Q: The target is a protein-disulfide isomerase from an unclassified Streptomyces, and the binder is a 66-residue minibinder.
Target sequence: MSDSSPAASVSADASTSPSARPAVVLDVWCELQCPDCRGALDDLRLLRERYGDRLELRLRHFPLEKHKHSFAAAQAAEEAVEQGKGWEYVEAVLGRVEKLDREGEPFLIDTARQLDLDAEEFDTALIDGRHILIVDADQAEGKAIGVTGTPTYVIGGERLDGGKSQEGLRERVEELADRLLAEQE
Starting binder sequence: QRRRRRQRERLRRSTKRTRRRLRRQYYRRVRRNGGRGAPEIRKRYRKLVYRVAMQQKDRLEEIERQ

Predicted starting complex, target first:
Amino acid sequence: MSDSSPAASVSADASTSPSARPAVVLDVWCELQCPDCRGALDDLRLLRERYGDRLELRLRHFPLEKHKHSFAAAQAAEEAVEQGKGWEYVEAVLGRVEKLDREGEPFLIDTARQLDLDAEEFDTALIDGRHILIVDADQAEGKAIGVTGTPTYVIGGERLDGGKSQEGLRERVEELADRLLAEQE
Amino acid sequence: QRRRRRQRERLRRSTKRTRRRLRRQYYRRVRRNGGRGAPEIRKRYRKLVYRVAMQQKDRLEEIERQ
Repeated sequence: MSDSSPAASVSADASTSPSARPAVVLDVWCELQCPDCRGALDDLRLLRERYGDRLELRLRHFPLEKHKHSFAAAQAAEEAVEQGKGWEYVEAVLGRVEKLDREGEPFLIDTARQLDLDAEEFDTALIDGRHILIVDADQAEGKAIGVTGTPTYVIGGERLDGGKSQEGLRERVEELADRLLAEQE
Repeated sequence: QRRRRRQRERLRRSTKRTRRRLRRQYYRRVRRNGGRGAPEIRKRYRKLVYRVAMQQKDRLEEIERQ
């Protein structure tokens, strides 16, 4: 199992080695109270397994106002990225989305604890708002490129709306990824 | 380019100090109340911090326009 692909990397993070060929970037606009984003987890896992380091999966935040805890959950995901378990955190929260709905921020902090992250720092990060601008910037970019729902995929300049239908979506992403990788040769 | 970078750096440090001050005030208020009304206190402080973040955003955009 590779440690080189953070699960919840949400912005261009220069921590990956620049000596490798550029990975194909898959941006996924998502929010952590979204059942359709939960439904996308298996596809995202399969994409990571298929392409490894050749695909950089980036979670882009798109909190929805109708979902009471989505903005806080996006900030928590950024703190998990900073602490090195971003993807693990996103999977854990989406996997129990109904607990997030019921419990809110206590669930976010408990999830960090269960992953052996610094839960006190999670609470501090939520109180002091250190990740607000990262989340706001993702949401603004999503709106600017026409994102209206979650999940929405962007790869190679092509936008794929997963919120309307997820049928064939992973296969289309694979087609685009394969083409882009072949063009790098 | 150098002047704008220094402006952004000063803004980041100033905003970080403000956030830390608000965080300390929040924890102090929660302790003083013995936990009573903590969700409401938390909500108020989150709104203040959100305002600080949006002020930082507006100032960053202003610096970029220079």
The structures are computed models, and every change in binding is a prediction, not a measurement. The first trial is R23Y/R42H. On the binder's helix 1, R23 packs on the target's T124 and I127 and forms a salt bridge with D128, though it also sits near the like-charged R130. On helix 2, R42 forms salt bridges with the target's E105 and D123 and packs on I127. Is the variant likely to gain or lose affinity for the target?

A: Likely to lose affinity, and by a large margin. Neither Y23 nor H42 can be given reliable contacts, because the model no longer settles on one way of binding. A likely reason is lost positive charge: tyrosine is neutral and histidine is mostly so at neutral pH, while the target residues here are acidic. The trial can't say which replacement matters more. The starting design remains the incumbent.

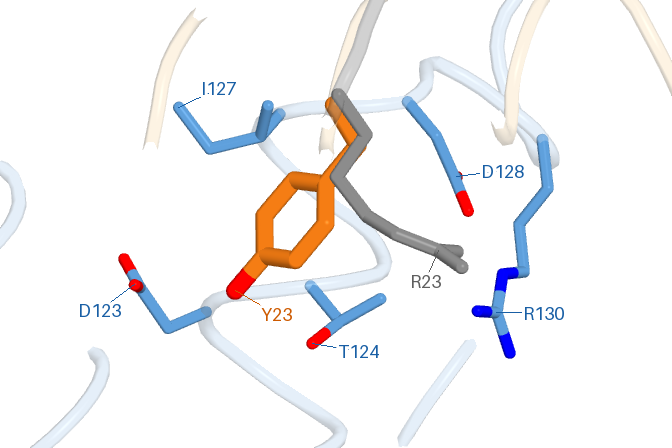
Close-up of R23Y near the target's D123, T124, I127, D128 and R130, with the old side chain in gray, the new one in orange and the target's residues in blue. Each close-up shows one of several predicted models, with close polar atoms joined by dashes; some don't hold up in repeat predictions, and the text doesn't count them.

Q: Next, R19L/Y26M, both on helix 1. The side chain of R19 hydrogen-bonds to the backbone of the target's D128 and packs on that residue. Y26 packs on the target's I127. Would you expect this pair to destabilise the binder–target complex?

A: No, complex stability likely stays about the same, so the incumbent is kept. The binder is modelled in a different pose, though. L19 now packs on the target's I127, while M26 has no lasting contact. Leucine can't make the arginine's hydrogen bond, but it is greasy enough to suit an isoleucine, which may offset part of the loss. Because the pose moves, this is weak evidence about either position in the original arrangement.

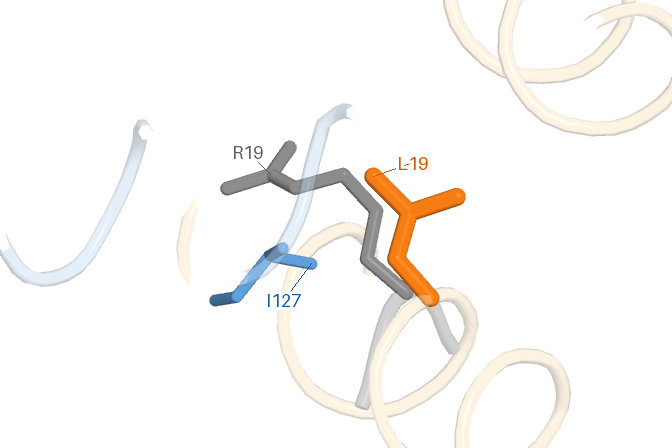
Close-up of R19L near the target's I127.

Q: Trial three is Y26A/L60F. Y26 is again the helix 1 tyrosine packed on the target's I127, and L60, near the end of helix 2, has no steady contact with the target. Does this replacement pair improve the predicted affinity?

A: No, predicted affinity drops. The pose shifts again, and neither A26 nor F60 touches the target steadily. Alanine has little side chain to cover I127, which may explain part of the drop, but the larger F60 arrives in the same trial and its share is unknown. The incumbent stands.

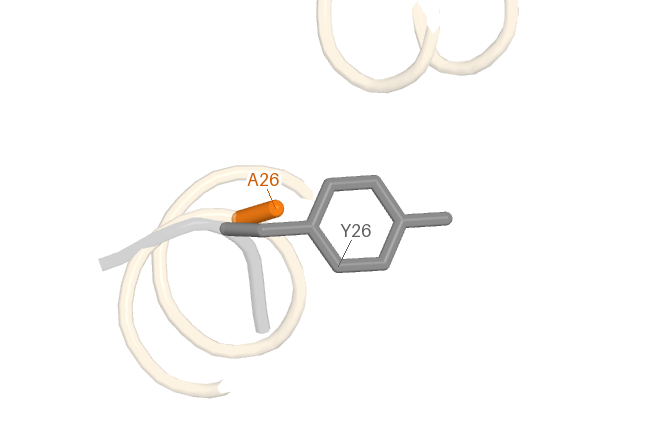
Close-up of Y26A, with no target residue close enough to be drawn.

Q: Now R19N/V49Q. R19 brings its hydrogen bond to the backbone of the target's D128 and its packing there. V49, on helix 2, packs on the same D128. Is this variant likely to gain or lose affinity?

A: Likely to lose affinity, heavily. The modelled complex has no dependable arrangement, so no new contacts can be read for N19 or Q49. One side chain loses its charge and reach, and the other turns from greasy to polar, both beside D128. Either could contribute, and the trial doesn't separate them. The incumbent is unchanged.

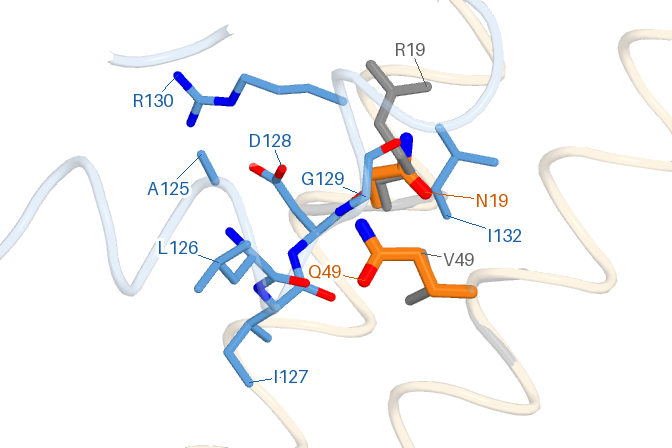
Close-up of V49Q and R19N near the target's A125, L126, I127, D128, G129, R130 and I132.

Q: Then a single replacement, Y26F, which removes only the hydroxyl from the tyrosine that packs on the target's I127. Would you expect it to destabilise the complex?

A: Yes, the complex is likely destabilised, to a plain degree. F26 still packs on I127, so the aromatic contact survives. What disappears is on helix 2: R46 loses its hydrogen bond to the backbone of the target's L126 and its packing on L126 and I127. The hydroxyl seems to matter to the predicted arrangement, but the contacts don't show how. The incumbent stays.

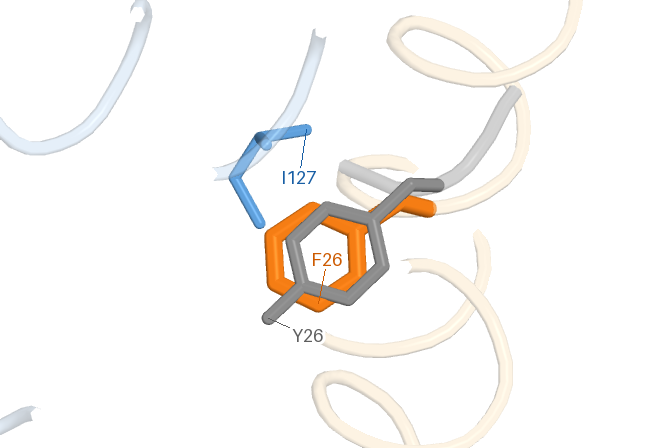
Close-up of Y26F near the target's I127.

Q: Trial six is Y27R/R46K. On helix 1, Y27 hydrogen-bonds to the target's D123. On helix 2, R46 forms a salt bridge with E105, hydrogen-bonds to the backbone of L126, and packs on L126 and I127. Does the pair improve the binder's predicted affinity?

A: Yes, predicted affinity improves, and Y27R/R46K becomes the incumbent. R27 forms a salt bridge with the target's D123 and a hydrogen bond to T124. K46 keeps the salt bridge with E105 but gives up the contacts with L126 and I127. The likely gain is at position 27, where a positive charge now meets an acidic residue, though the trial doesn't isolate it from R46K.

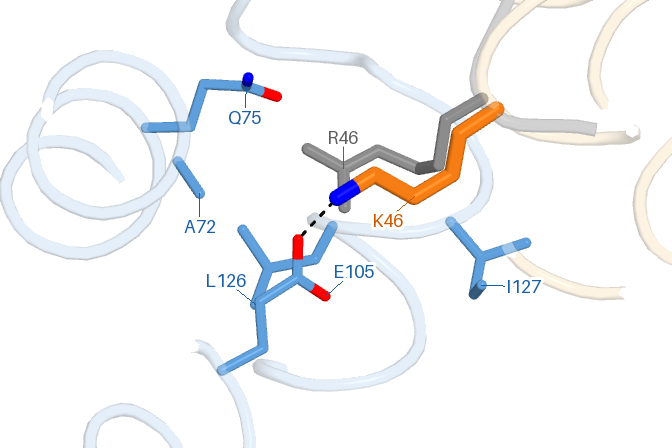
Close-up of R46K near the target's A72, Q75, E105, L126 and I127.

Q: On that incumbent, the next trial is R42Q/L60I. R42 bridges the target's E105 and D123 and packs on I127, while L60 only grazes L133. Is the variant likely to gain or lose affinity?

A: Likely to lose affinity, by a wide margin. The prediction offers no trustworthy placement for Q42 or I60. Glutamine is polar but uncharged, so it can't replace salt bridges to two acidic residues. That is the likelier cause, since L60I is a mild swap at the edge of the contact, but it remains an inference. The incumbent holds.

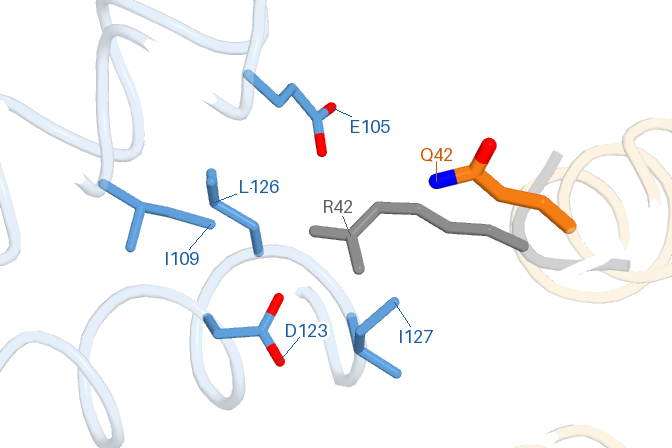
Close-up of R42Q near the target's E105, I109, D123, L126 and I127.

Q: Next comes K16Y/R19Y on helix 1. K16 has no steady contact with the target, and R19 hydrogen-bonds to the backbone of D128 and packs on it. Would you expect this to destabilise the complex?

A: Yes, the complex is likely destabilised, and severely. Neither tyrosine has a position the model can vouch for. The pair removes two positive charges from a helix that faces acidic residues, which may be the trouble, but the two replacements can't be told apart. The incumbent is kept.

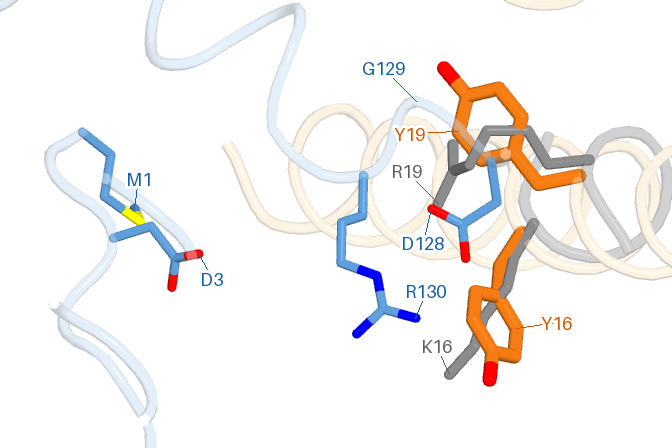
Close-up of R19Y and K16Y near the target's M1, D3, D128, G129 and R130.

Q: Trial nine is K46T/V49L, both on helix 2. K46 holds the salt bridge with the target's E105, and V49 packs on D128. Does this pair improve the predicted affinity?

A: No, predicted affinity drops sharply. The binding mode becomes uncertain, and no contacts can be assigned to T46 or L49. Threonine is short and uncharged, so it can't keep the bridge to E105. Leucine stays greasy but is bulkier than valine, which may fit poorly. Which one does the damage is unresolved, and the incumbent remains.

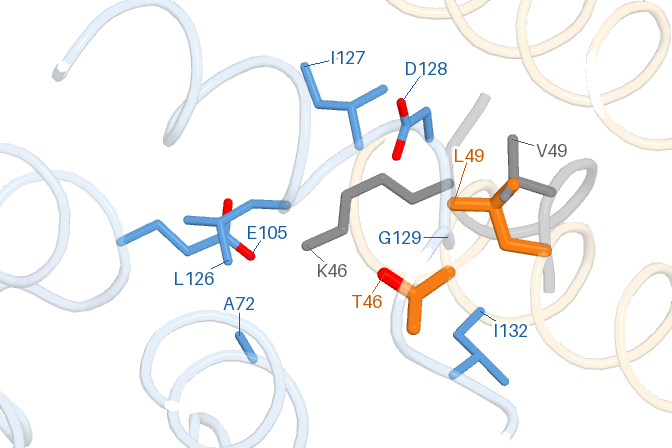
Close-up of V49L and K46T near the target's A72, E105, L126, I127, D128, G129 and I132.

Q: Now T15S/K43E, with T15 on helix 1 and K43 on helix 2. Neither residue has a steady contact with the target. Is the variant likely to gain or lose affinity?

A: Likely to gain affinity, and T15S/K43E joins the incumbent. S15 still touches nothing steadily, and E43 sits near the target's E105, where two negative charges should repel. The contacts therefore don't explain the gain; if anything, the one new feature argues against it. Nor does the trial show which replacement helps.

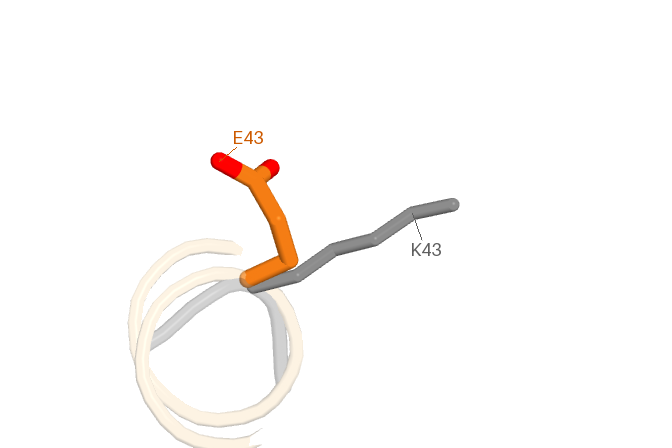
Close-up of K43E, with no target residue close enough to be drawn.

Q: Position 26 returns with Y26D alone. The tyrosine on helix 1 packs on the target's I127. Would you expect this to destabilise the complex?

A: Yes, the complex is likely destabilised, and strongly. The model can't commit to a pose for D26. Here a single replacement carries the whole effect. Aspartate is small and charged, a poor partner for greasy I127, and it adds negative charge to a site already rich in it. The incumbent is unchanged.

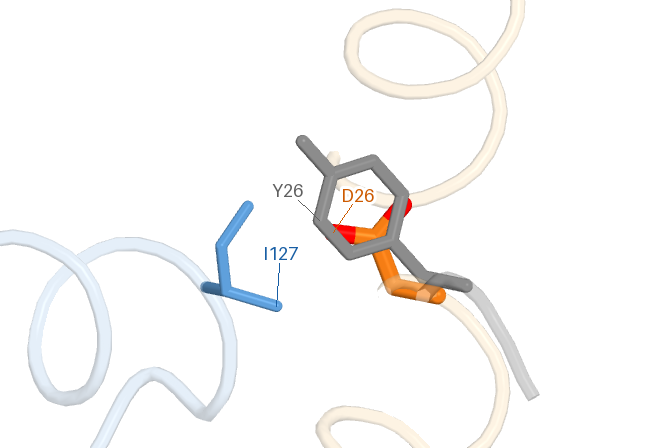
Close-up of Y26D near the target's I127.

Q: Trial twelve is A53Q/K57N on helix 2. A53 packs on the target's I132 and L133. K57 packs on D136 and forms a salt bridge with it. Does the pair improve the predicted affinity?

A: No, predicted affinity falls a long way. The interface can't be modelled with any certainty, so the fate of Q53 and N57 is unknown. Glutamine puts a larger, polar side chain against two greasy residues, and asparagine lacks the charge to pair with D136. Both are plausible causes, and neither is isolated. The incumbent stays.

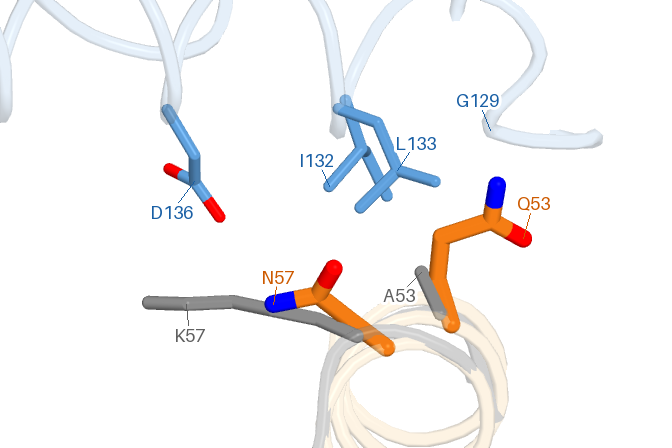
Close-up of A53Q and K57N near the target's G129, I132, L133 and D136.

Q: Next is R19Y/Y50M. R19, on helix 1, hydrogen-bonds to the backbone of the target's D128. Y50, on helix 2, packs on F71 and I132. Is this variant likely to gain or lose affinity?

A: Likely to lose affinity, again by a large margin. No firm contacts emerge for Y19 or M50. The pair removes a charged side chain beside D128 and an aromatic ring from a greasy patch. Either loss could matter, and the trial leaves the blame shared. The incumbent holds.

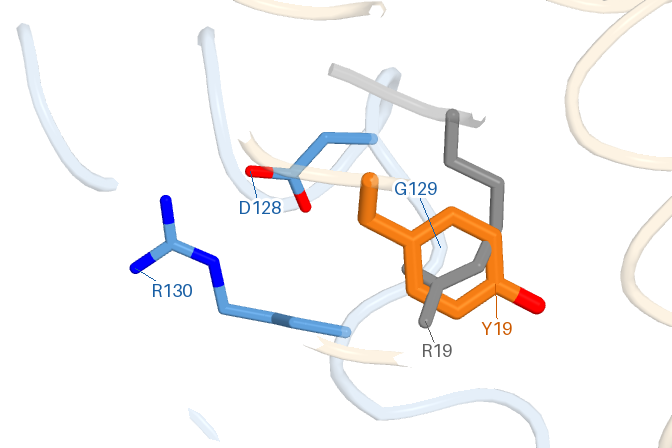
Close-up of R19Y near the target's D128, G129 and R130.

Q: Then M54R alone. M54, on helix 2, packs on the target's D136, the same residue that K57 bridges. Would you expect the replacement to destabilise the complex?

A: Yes, the complex is likely destabilised, though not drastically. R54 does form a salt bridge with D136, but K57 loses its own. The new bridge seems to replace the old one instead of adding to it, and the methionine's packing is gone as well. The incumbent is kept.

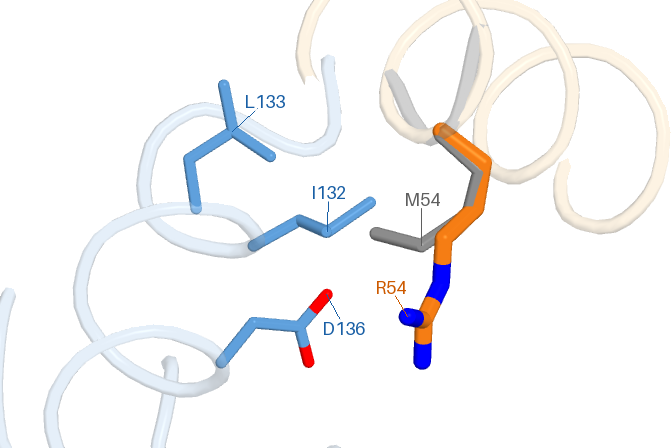
Close-up of M54R near the target's I132, L133 and D136.

Q: Trial fifteen is R27Q/Y50L. R27, on helix 1, has its salt bridge with the target's D123 and its hydrogen bond to T124. Y50, on helix 2, packs on F71 and I132. Does this improve the predicted affinity?

A: No, predicted affinity drops, to a plain degree. Q27 has no steady contact with the target, while L50 still packs on F71 and I132. The lost charge at position 27 is the more visible cause, but losing the aromatic ring at position 50 may add to it. The incumbent remains.

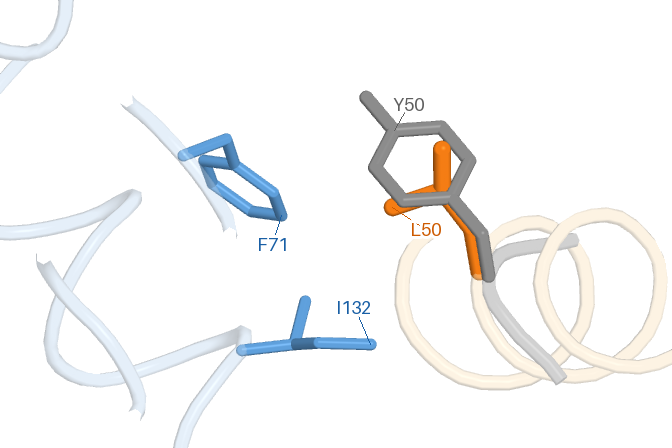
Close-up of Y50L near the target's F71 and I132.

Q: Now Q56E alone, on helix 2, where Q56 packs on the target's L133. Is the variant likely to gain or lose affinity?

A: Likely to gain affinity, so Q56E enters the incumbent. E56 packs on L133 just as the glutamine does, and no new contact with the target appears. The gain belongs to this replacement, but the contacts don't explain it.

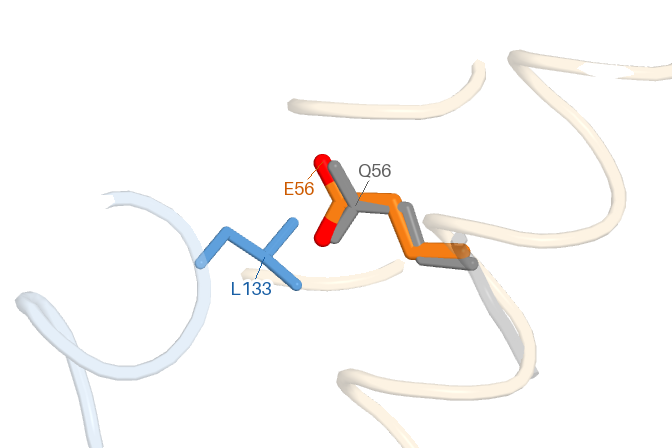
Close-up of Q56E near the target's L133.

Q: Last, R20Q/K47Q, one on each helix. Neither R20 nor K47 has a steady contact with the target. Would you expect the pair to destabilise the complex?

A: No, complex stability likely stays the same, and the incumbent is not replaced. Q20 makes only a marginal contact with the target's D128, and Q47 makes none. Positions that do little at the interface can plausibly lose their charge at little cost.

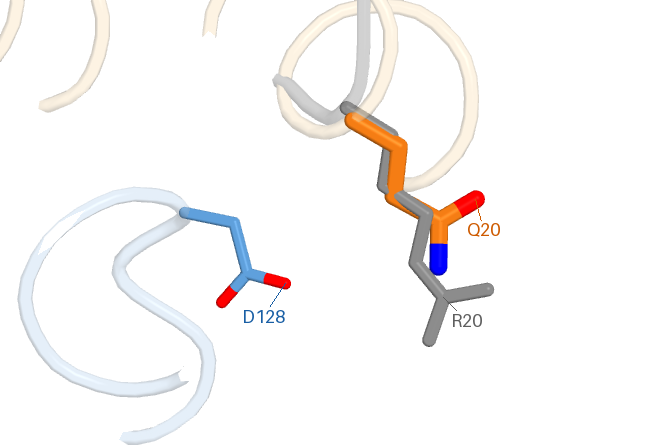
Close-up of R20Q near the target's D128.

Q: Which design ends as the best?

A: The incumbent after Q56E. It carries Y27R, R46K, T15S, K43E and Q56E, and its predicted binding is far better than the starting design's.
Final binder sequence: QRRRRRQRERLRRSSKRTRRRLRRQYRRRVRRNGGRGAPEIRERYKKLVYRVAMQEKDRLEEIERQ

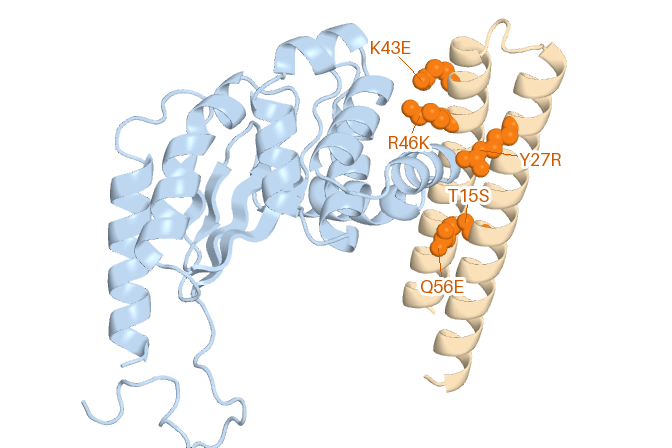
The whole final complex, with the target in pale blue, the binder in pale orange, and the side chains that differ from the start as orange spheres.

Q: What does this target want from a binder?

A: The predictions favor positive side chains facing its acidic residues. R42 reaches E105 and D123, R27 reaches D123, K46 reaches E105, R23 reaches D128 and K57 reaches D136. Every trial that removes one of these charges is predicted to do worse, though always alongside a second replacement. At position 46, lysine serves in place of arginine. R19 is less clear: asparagine and tyrosine appear in trials with large losses, yet leucine appears in one that holds level in a shifted pose.

Between the charges, the target offers greasy patches. Position 26 favors tyrosine over I127: phenylalanine alone is worse and aspartate alone far worse. Y50 suits F71 and I132, small A53 sits against I132 and L133, and V49 packs beside D128. Replacements at these three fare badly, but always in pairs, so the lesson is tentative.

What to avoid is a neutral side chain where a salt bridge stands, a polar or acidic one against a greasy patch, and a second positive charge competing for an acid already paired, as M54R suggests. Charge isn't a complete guide, however. Q56E alone is predicted to help, as is T15S/K43E, and the contacts account for neither.